Designing a minibinder against Methylomonas rubredoxin

The binder covers a patch of the target made of several strands, the loops beside them and the edges of nearby helices. Hydrophobic side chains lie there among serines, a few charged residues and exposed backbone groups. The target is a rubredoxin from Methylomonas, possibly a single domain of the protein, and the binder is a helical minibinder of 88 residues. All structures and binding effects described here are predicted by computation, and none has been measured.

Target sequence: MLTPDGESIRCALTATFENILASRMRELPIINPLLSVQTSALQRYGNEWLGILITPWSMNLTMLPISCDDWDYVPGAAFERRFPYGNYRFLVSHADGVGPYALCSLFSPMFEFADQAAAQATAESALLALLAGPKPPSLSRRDWLRGAWSENAAS

Starting binder sequence: GKTIEELAEELTKEMEKYFEENVKELLQAKTLEEAKEKVKEMLNYFLKKVKEYEENMSDEDKKEFRFDLQPFFKPVILFFQMFLANKN

In silico complex, binder last:
């Protein structure tokens, strides 16, 4: 369930990356043409918004301050956040329609996703795993989530 | 001949060396065009290098060879995304 502030931020973030796709990323050799920009519903995590940003070239965790005054981070800064699944390092940026936000890469490139539904299902599973914590040793298809995040968590 | 695991390890080390040799120039890019050209150069290098290794494999080895590009693509693409957002 979205809050009014979270929905407007989600829409603005989506629009920002749709513009980046259209104007800057289309010619790079990394675009999955079966995918489109999509931002998950944003949920609160502490004093921040948390979600997943899907693009034809990457899947990222995204975090944003609830109020822009809550962050002292400048564009280009990095910070770590602790989740039940582990520590993750975010890089800070800014966009006019969004304000400050931060990204942590989960996948790039996105060639393994056959369609938007597959990317969305993985993003939803990743967010659930992030907030639930590590699974018992009896492993499943979720092993790739640990592999995908271990580089960022071990920084 | 070398095993698929040995080839993957060799390719990883080669791509790590290339990344280390080239990331400084990427971080020093001052214009969008400088960053874009360096990103294209690095991403194309990684793709070409995987292809070179695949071309020297038997058909059976090619079917099993699944090289993970994530560690090399992620930092380059994340940098470029942040560059686009910050530099307009």
């Amino acid at each position: 369930m979205l809050t009014p502030d979270g929905e407007s931020i989600r829409c603005a973030l989506t629009a920002t990356f749709e513009n980046i796709l259209a104007s800057r990323m289309r010619e790079l050799p990394i675009i999955n043409p079966l995918l489109s920009v999509q931002t998950s519903a944003l949920q609160r995590y502490g004093n921040e918004w948390l979600g997943i940003l899907i693009t034809p070239w990457s899947m990222n965790l995204t975090m944003l301050p609830i109020s822009c005054d809550d962050w002292d981070y400048v564009p280009g800064a990095a910070f770590e956040r602790r989740f039940p699944y582990g520590n993750y390092r975010f890089l800070v940026s800014h966009a006019d329609g969004v304000g400050p936000y931060a990204l942590c890469s989960l996948f790039s490139p996105m060639f393994e996703f056959a369609d938007q539904a597959a990317a969305q299902a993985t993003a939803e599973s990743a967010l659930l795993a992030l907030l639930a914590g590590p699974k018992p040793p009896s492993l499943s298809r979720r092993d790739w989530l640990r592999g995908a995040w271990s580089e960022n968590a071990a920084s | 001949g070398k095993t698929i695991e040995e080839l993957a390890e060799e390719l990883t080390k080669e791509m790590e060396k290339y990344f280390e040799e080239n990331v400084k120039e990427l971080l020093q890019a001052k214009t969008l065009e400088e960053a874009k050209e360096k990103v294209k150069e690095m991403l194309n290098y990684f793709l070409k290098k995987v292809k070179e290794y695949e071309e020297n494999m038997s058909d059976e080895d090619k079917k099993e060879f699944r090289f993970d590009l994530q560690p090399f693509f992620k930092p380059v693409i994340l940098f470029f995304q942040m560059f686009l957002a910050n530099k307009n």

At the start, the binder's second helix lies along the target's Arg24 and the loop from Glu27 to Ile30. Its third helix crosses the target's Trp57, Leu91 and the stretch from Leu106 to Pro109. Each variant is made from the best design so far and compared with it, and every change is in the binder.

The first variant, F80L, leaves predicted affinity about the same. Phe80 in the third helix rests against the target's Met25 and Leu28, while the smaller leucine keeps only Met25. Nearby, the binder's Lys36 trades packing against the target's Glu27 for a hydrogen bond to the Arg24 backbone. The aromatic ring appears dispensable, but the change is not kept.

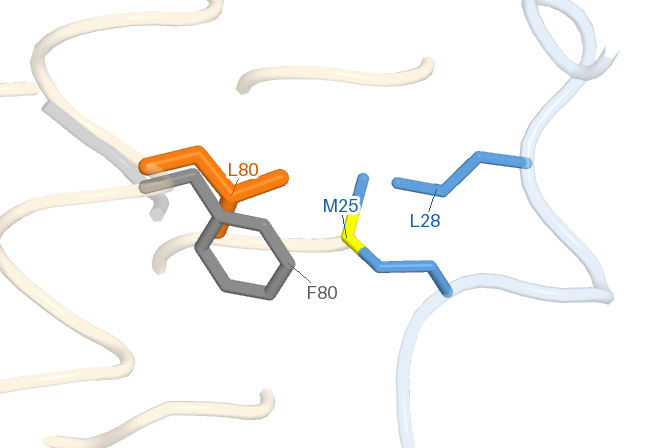
F80L beside the target's Met25 and Leu28, with the old side chain gray, the new one orange and target residues blue. Here and below, any dashes link polar atoms that lie close in one sampled model; the text goes by what most predictions agree on, which may be fewer bonds.

L47R, in the second helix, also makes little difference to predicted affinity. Leu47 packs against the target's Pro29, whereas arginine finds no lasting partner. A backbone hydrogen bond appears between the binder's Leu84 and the target's Arg24. The lost contact may be minor or offset by this bond, and leucine stays.

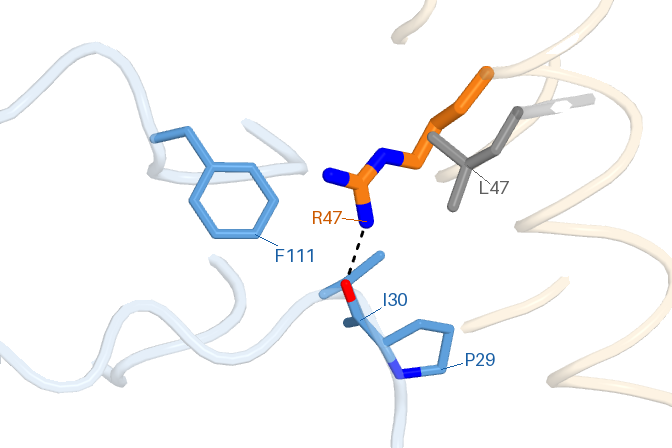
L47R with the target's Pro29, Ile30 and Phe111.

With K40R/L47Y/Q81P, predicted affinity falls. The original residues touch the target's Leu28, Pro29 and Trp57, respectively, but the variant cannot be placed reliably on the target, so its contacts are unknown. Proline lacks the backbone NH that a helix needs and removes Gln81's hydrogen bond to the target's Trp57. That makes it a plausible cause, though the three changes cannot be separated. All are dropped.

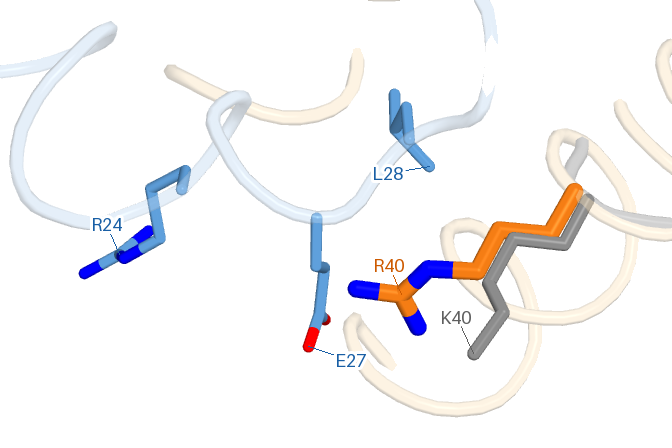
K40R near the target's Arg24, Glu27 and Leu28, with the variant laid onto the earlier design's pose.

N86Q has no clear effect on predicted affinity. Asn86, late in the third helix, only grazes the target's Pro75 and Gly76, and the longer glutamine only brushes His94. Neither amide engages the surface much, and asparagine is retained.

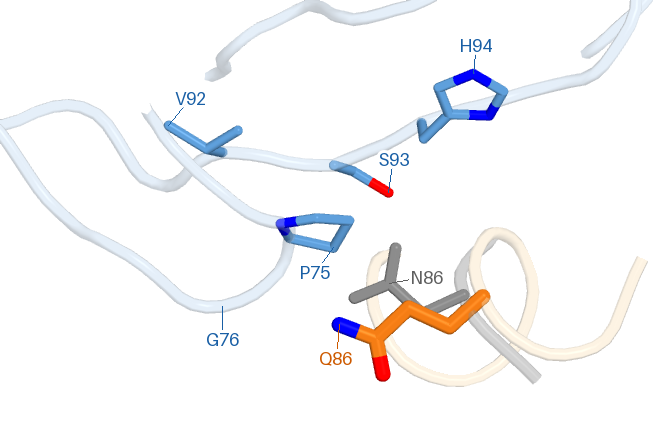
N86Q with the target's Pro75, Gly76, Val92, Ser93 and His94.

The variant K36L/Q70R/Q81F is expected to reduce affinity. It replaces Lys36, which forms a salt bridge with the target's Glu27, along with Gln70 and Gln81, which hydrogen-bond to the target's Ser108 backbone and Trp57. No dependable binding arrangement emerges. Disturbing several polar contacts together may be too costly, but no single change can be blamed, and none is kept.

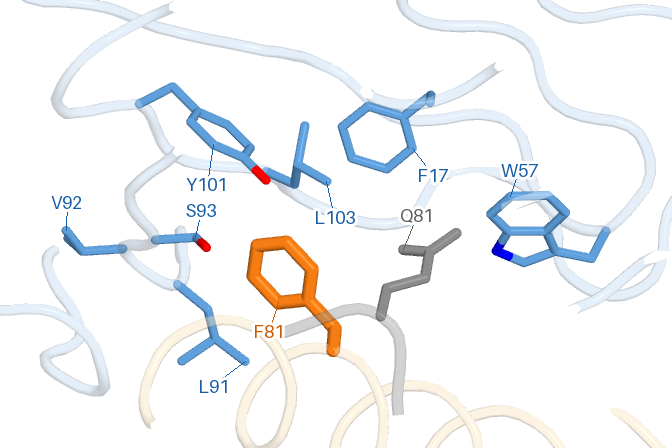
Q81F among target residues including Phe17, Trp57, Leu91 and Leu103.

Predicted affinity also falls with Q70N alone. Gln70 in the third helix lies against the target's Phe107 and bonds to the Ser108 backbone. Asparagine carries the same amide on a side chain one carbon shorter, which may leave it poorly placed to do the same. The variant's position on the target is too uncertain to confirm this, and glutamine stays.

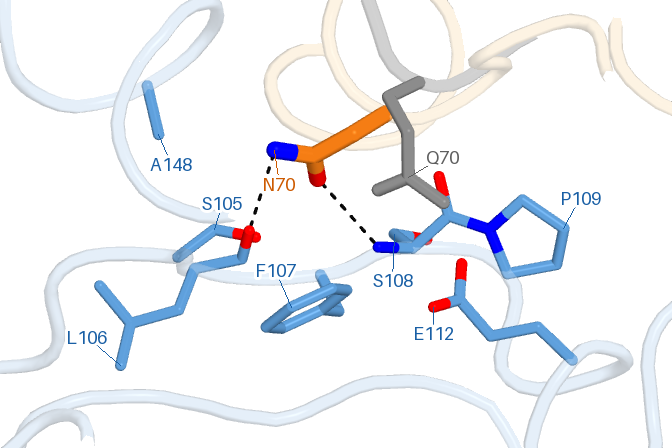
Q70N beside the target's Ser105 to Pro109, Glu112 and Ala148.

For Q70T/Q81W/M82L, predicted affinity holds roughly steady. The binder shifts, and Thr70 hydrogen-bonds to the target's Ser108 backbone, including through its own backbone. Trp81 gives up the bond to the target's Trp57 and packs against Ile20, while Leu82 loses methionine's contact with the target's Leu91. Elsewhere, the second helix gains contacts with the target's Pro29 and Phe111 and loses others with Leu28 and Ile30.

A short residue can therefore serve at binder position 70, at least alongside these other changes, perhaps because the bond to the target's backbone survives. The starting design remains the best design so far.

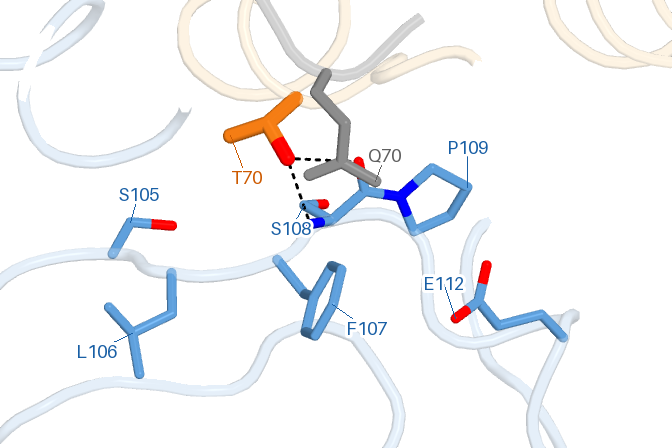
Q70T beside the target's Ser105 to Pro109 and Glu112.

K40I leaves predicted affinity essentially level. Lys40 in the second helix packs against the target's Leu28, and isoleucine reaches both Leu28 and Pro29, while the binder's Lys36 loses its packing against the target's Glu27. A hydrophobic side chain suits these neighbors, but brings no net benefit and is not adopted.

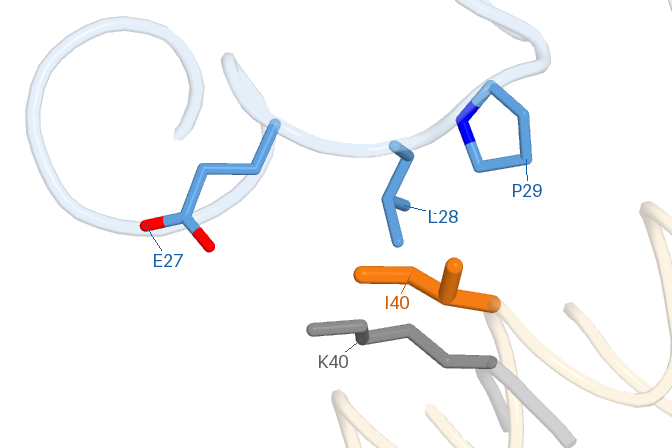
K40I with the target's Glu27, Leu28 and Pro29.

Trimming the same residue with K40A scarcely moves predicted affinity either. Alanine makes only glancing contact with the target's Leu28 and Pro29. Since lysine, isoleucine and alanine fare alike, this position probably contributes little in the starting design. Lysine stays.

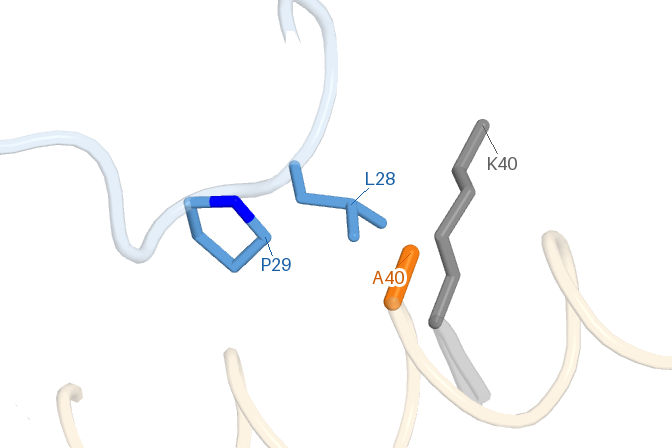
K40A with the target's Leu28 and Pro29.

With L78M, predicted affinity rises. Leu78 in the third helix packs against the target's Leu91. Methionine keeps that contact and extends to Leu103 and Ser105 on another strand. Its longer, unbranched side chain probably follows this surface better than leucine can, while remaining hydrophobic. This variant becomes the best design so far.

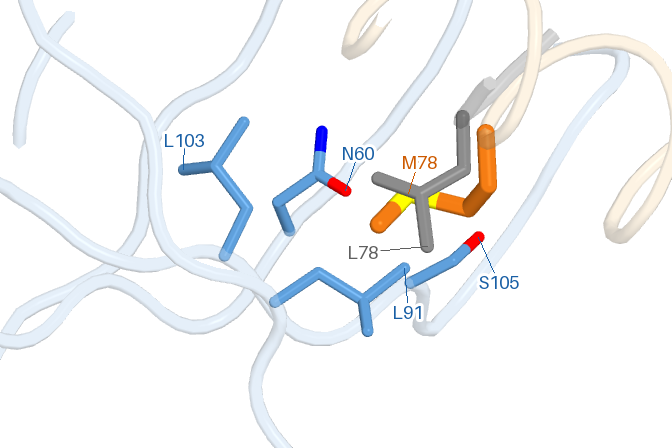
L78M with the target's Asn60, Leu91, Leu103 and Ser105.

Q81V, made on the Met78 design, is expected to reduce affinity. Here Gln81 packs against the target's Trp57 and hydrogen-bonds to both Trp57 and Ser58. Valine keeps the packing, but its side chain cannot form hydrogen bonds. New contacts from the binder's Lys74 and Ile77 to the target's Ser108 and Trp57 apparently do not compensate, and the change is discarded.

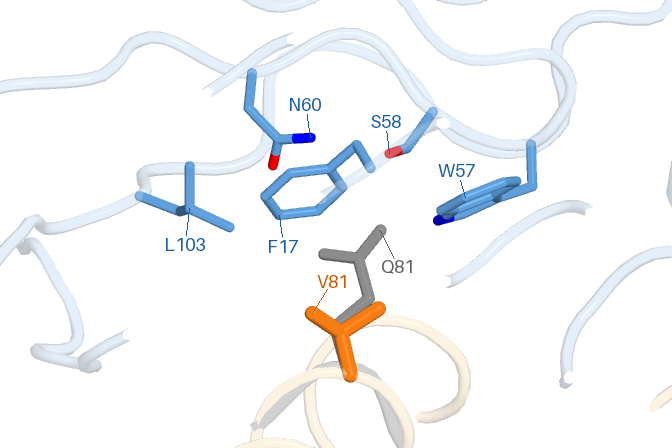
Q81V with the target's Phe17, Trp57, Ser58, Asn60 and Leu103.

A larger hydrophobic residue at the same site, Q81F, lowers predicted affinity too. Phenylalanine cannot reproduce glutamine's bonds to the target's Trp57 and Ser58, and the variant has no reliable placement to inspect. Both single changes suggest that the amide matters in this arrangement. Tryptophan was tolerated earlier, but with two other changes and a shifted binder. Gln81 stays.

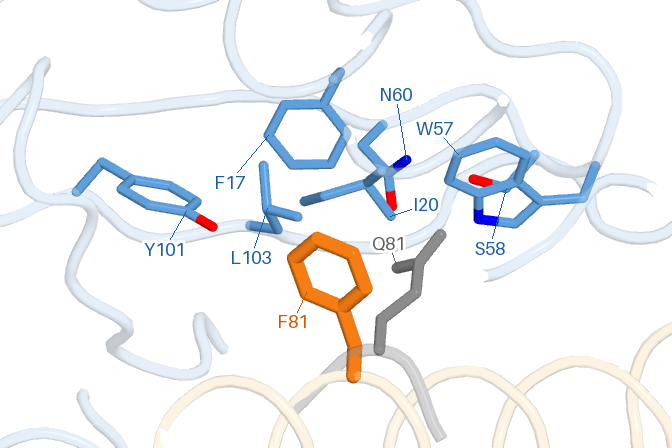
Q81F among target residues including Ile20, Trp57, Ser58 and Asn60.

L32F is expected to enhance affinity greatly. Leu32 in the second helix packs against the target's Arg24, and phenylalanine has the same partner. An aromatic ring offers arginine a broad face and possibly a cation–π interaction. Farther away, the binder's Met78 gains contacts with the target's Phe90 and Cys104, and Gln81 bonds to the target's Asn60, while the binder's Leu84 stops packing against the target's Arg24.

The local contact alone does not explain so large an effect, and a better fit across the interface may contribute. Phe32 joins Met78 in the best design so far.

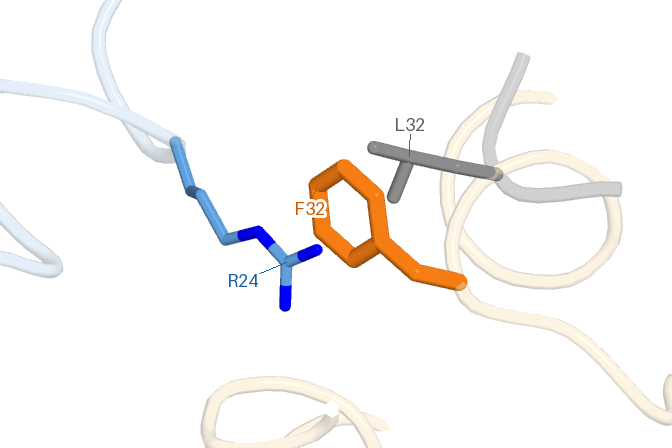
L32F beside the target's Arg24.

Predicted affinity rises with A29K/D68N/A85K. Binder positions 29, in a loop, and 68, in the third helix, have no steady contact with the target before or after. Ala85 touches the target's Ala95, whereas Lys85 packs against Ile20 and hydrogen-bonds to Ser93 and the His94 backbone. Lysine suits such a mixed site, with a hydrocarbon stem for packing and an amino group for bonding.

The binder also shifts. Its second helix gains contacts with the target's Leu28 and Pro29, while its Leu69 and Gln70 lose some around the target's Ser108 and Pro109. Lys85 offers the most visible explanation, but it is not tested alone, and the other changes could act through charge or helix stability. All three are carried forward.

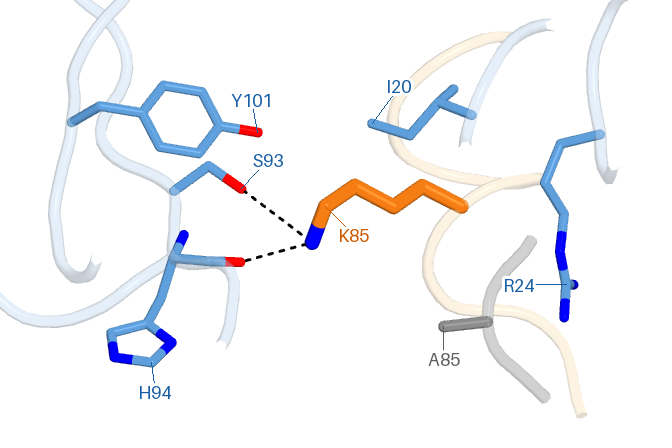
A85K with the target's Ile20, Arg24, Ser93, His94 and Tyr101, with the old binder laid onto the new pose.

With L43Y/F67Q/K74E, predicted affinity falls sharply. Tyr43 keeps leucine's contacts with the target's Leu28, Pro29 and Ile30. Phe67 packs against the target's Trp144, but Gln67 touches Arg146 instead. Lys74 lies along the target's Ser105, Leu106 and Phe107 and forms a salt bridge with Glu151, whereas Glu74 keeps only Ser105. The binder's Lys40 and Gln70 also lose packing, though its Leu47 gains the target's Phe111.

Reversing a charge near the target's Glu151 and removing an aromatic contact are both plausible causes, and their shares are unknown. These changes are discarded.

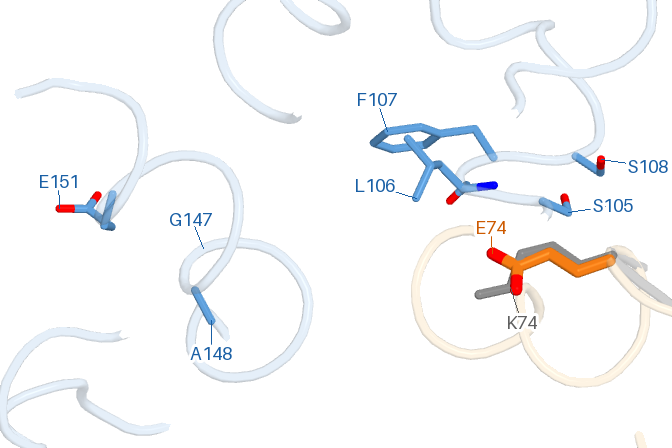
K74E beside the target's Ser105 to Ser108, Gly147, Ala148 and Glu151.

The best design overall carries A29K/L32F/D68N/L78M/A85K. Its predicted affinity is far higher than that of the starting design, and its interface is modelled with confidence.

Final binder sequence: GKTIEELAEELTKEMEKYFEENVKELLQKKTFEEAKEKVKEMLNYFLKKVKEYEENMSDEDKKEFRFNLQPFFKPVIMFFQMFLKNKN

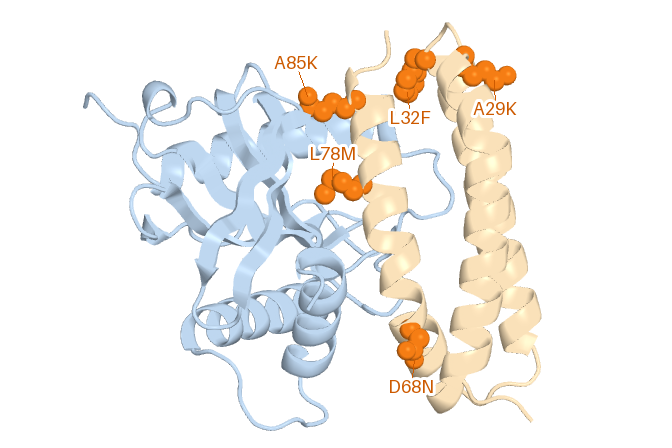
The final complex, with the target pale blue, the binder pale orange and side chains that differ from the start as orange spheres.

For this target, the predictions favor an aromatic residue at binder position 32 against the target's Arg24, a flexible methionine at 78 reaching the target's Leu103, and glutamine at 81 bonding to the target's Trp57. They also favor a residue at 70 that can bond to the target's Ser108 backbone, as glutamine does. Support is less direct for Lys85 beside the target's Ser93 and His94, Lys74 by its Glu151, Lys36 by its Glu27 and Phe67 on its Trp144, because those positions change only in combinations. The binder's Leu43 and Ile77 supply hydrophobic packing around the target's Ile30, while binder positions 40, 47, 80 and 86 tolerate the single changes tried in the starting design.

The predictions argue against asparagine at binder position 70 and valine or phenylalanine at 81. More tentatively, they discourage proline at 81, a negative charge at 74 and loss of the aromatic ring at 67.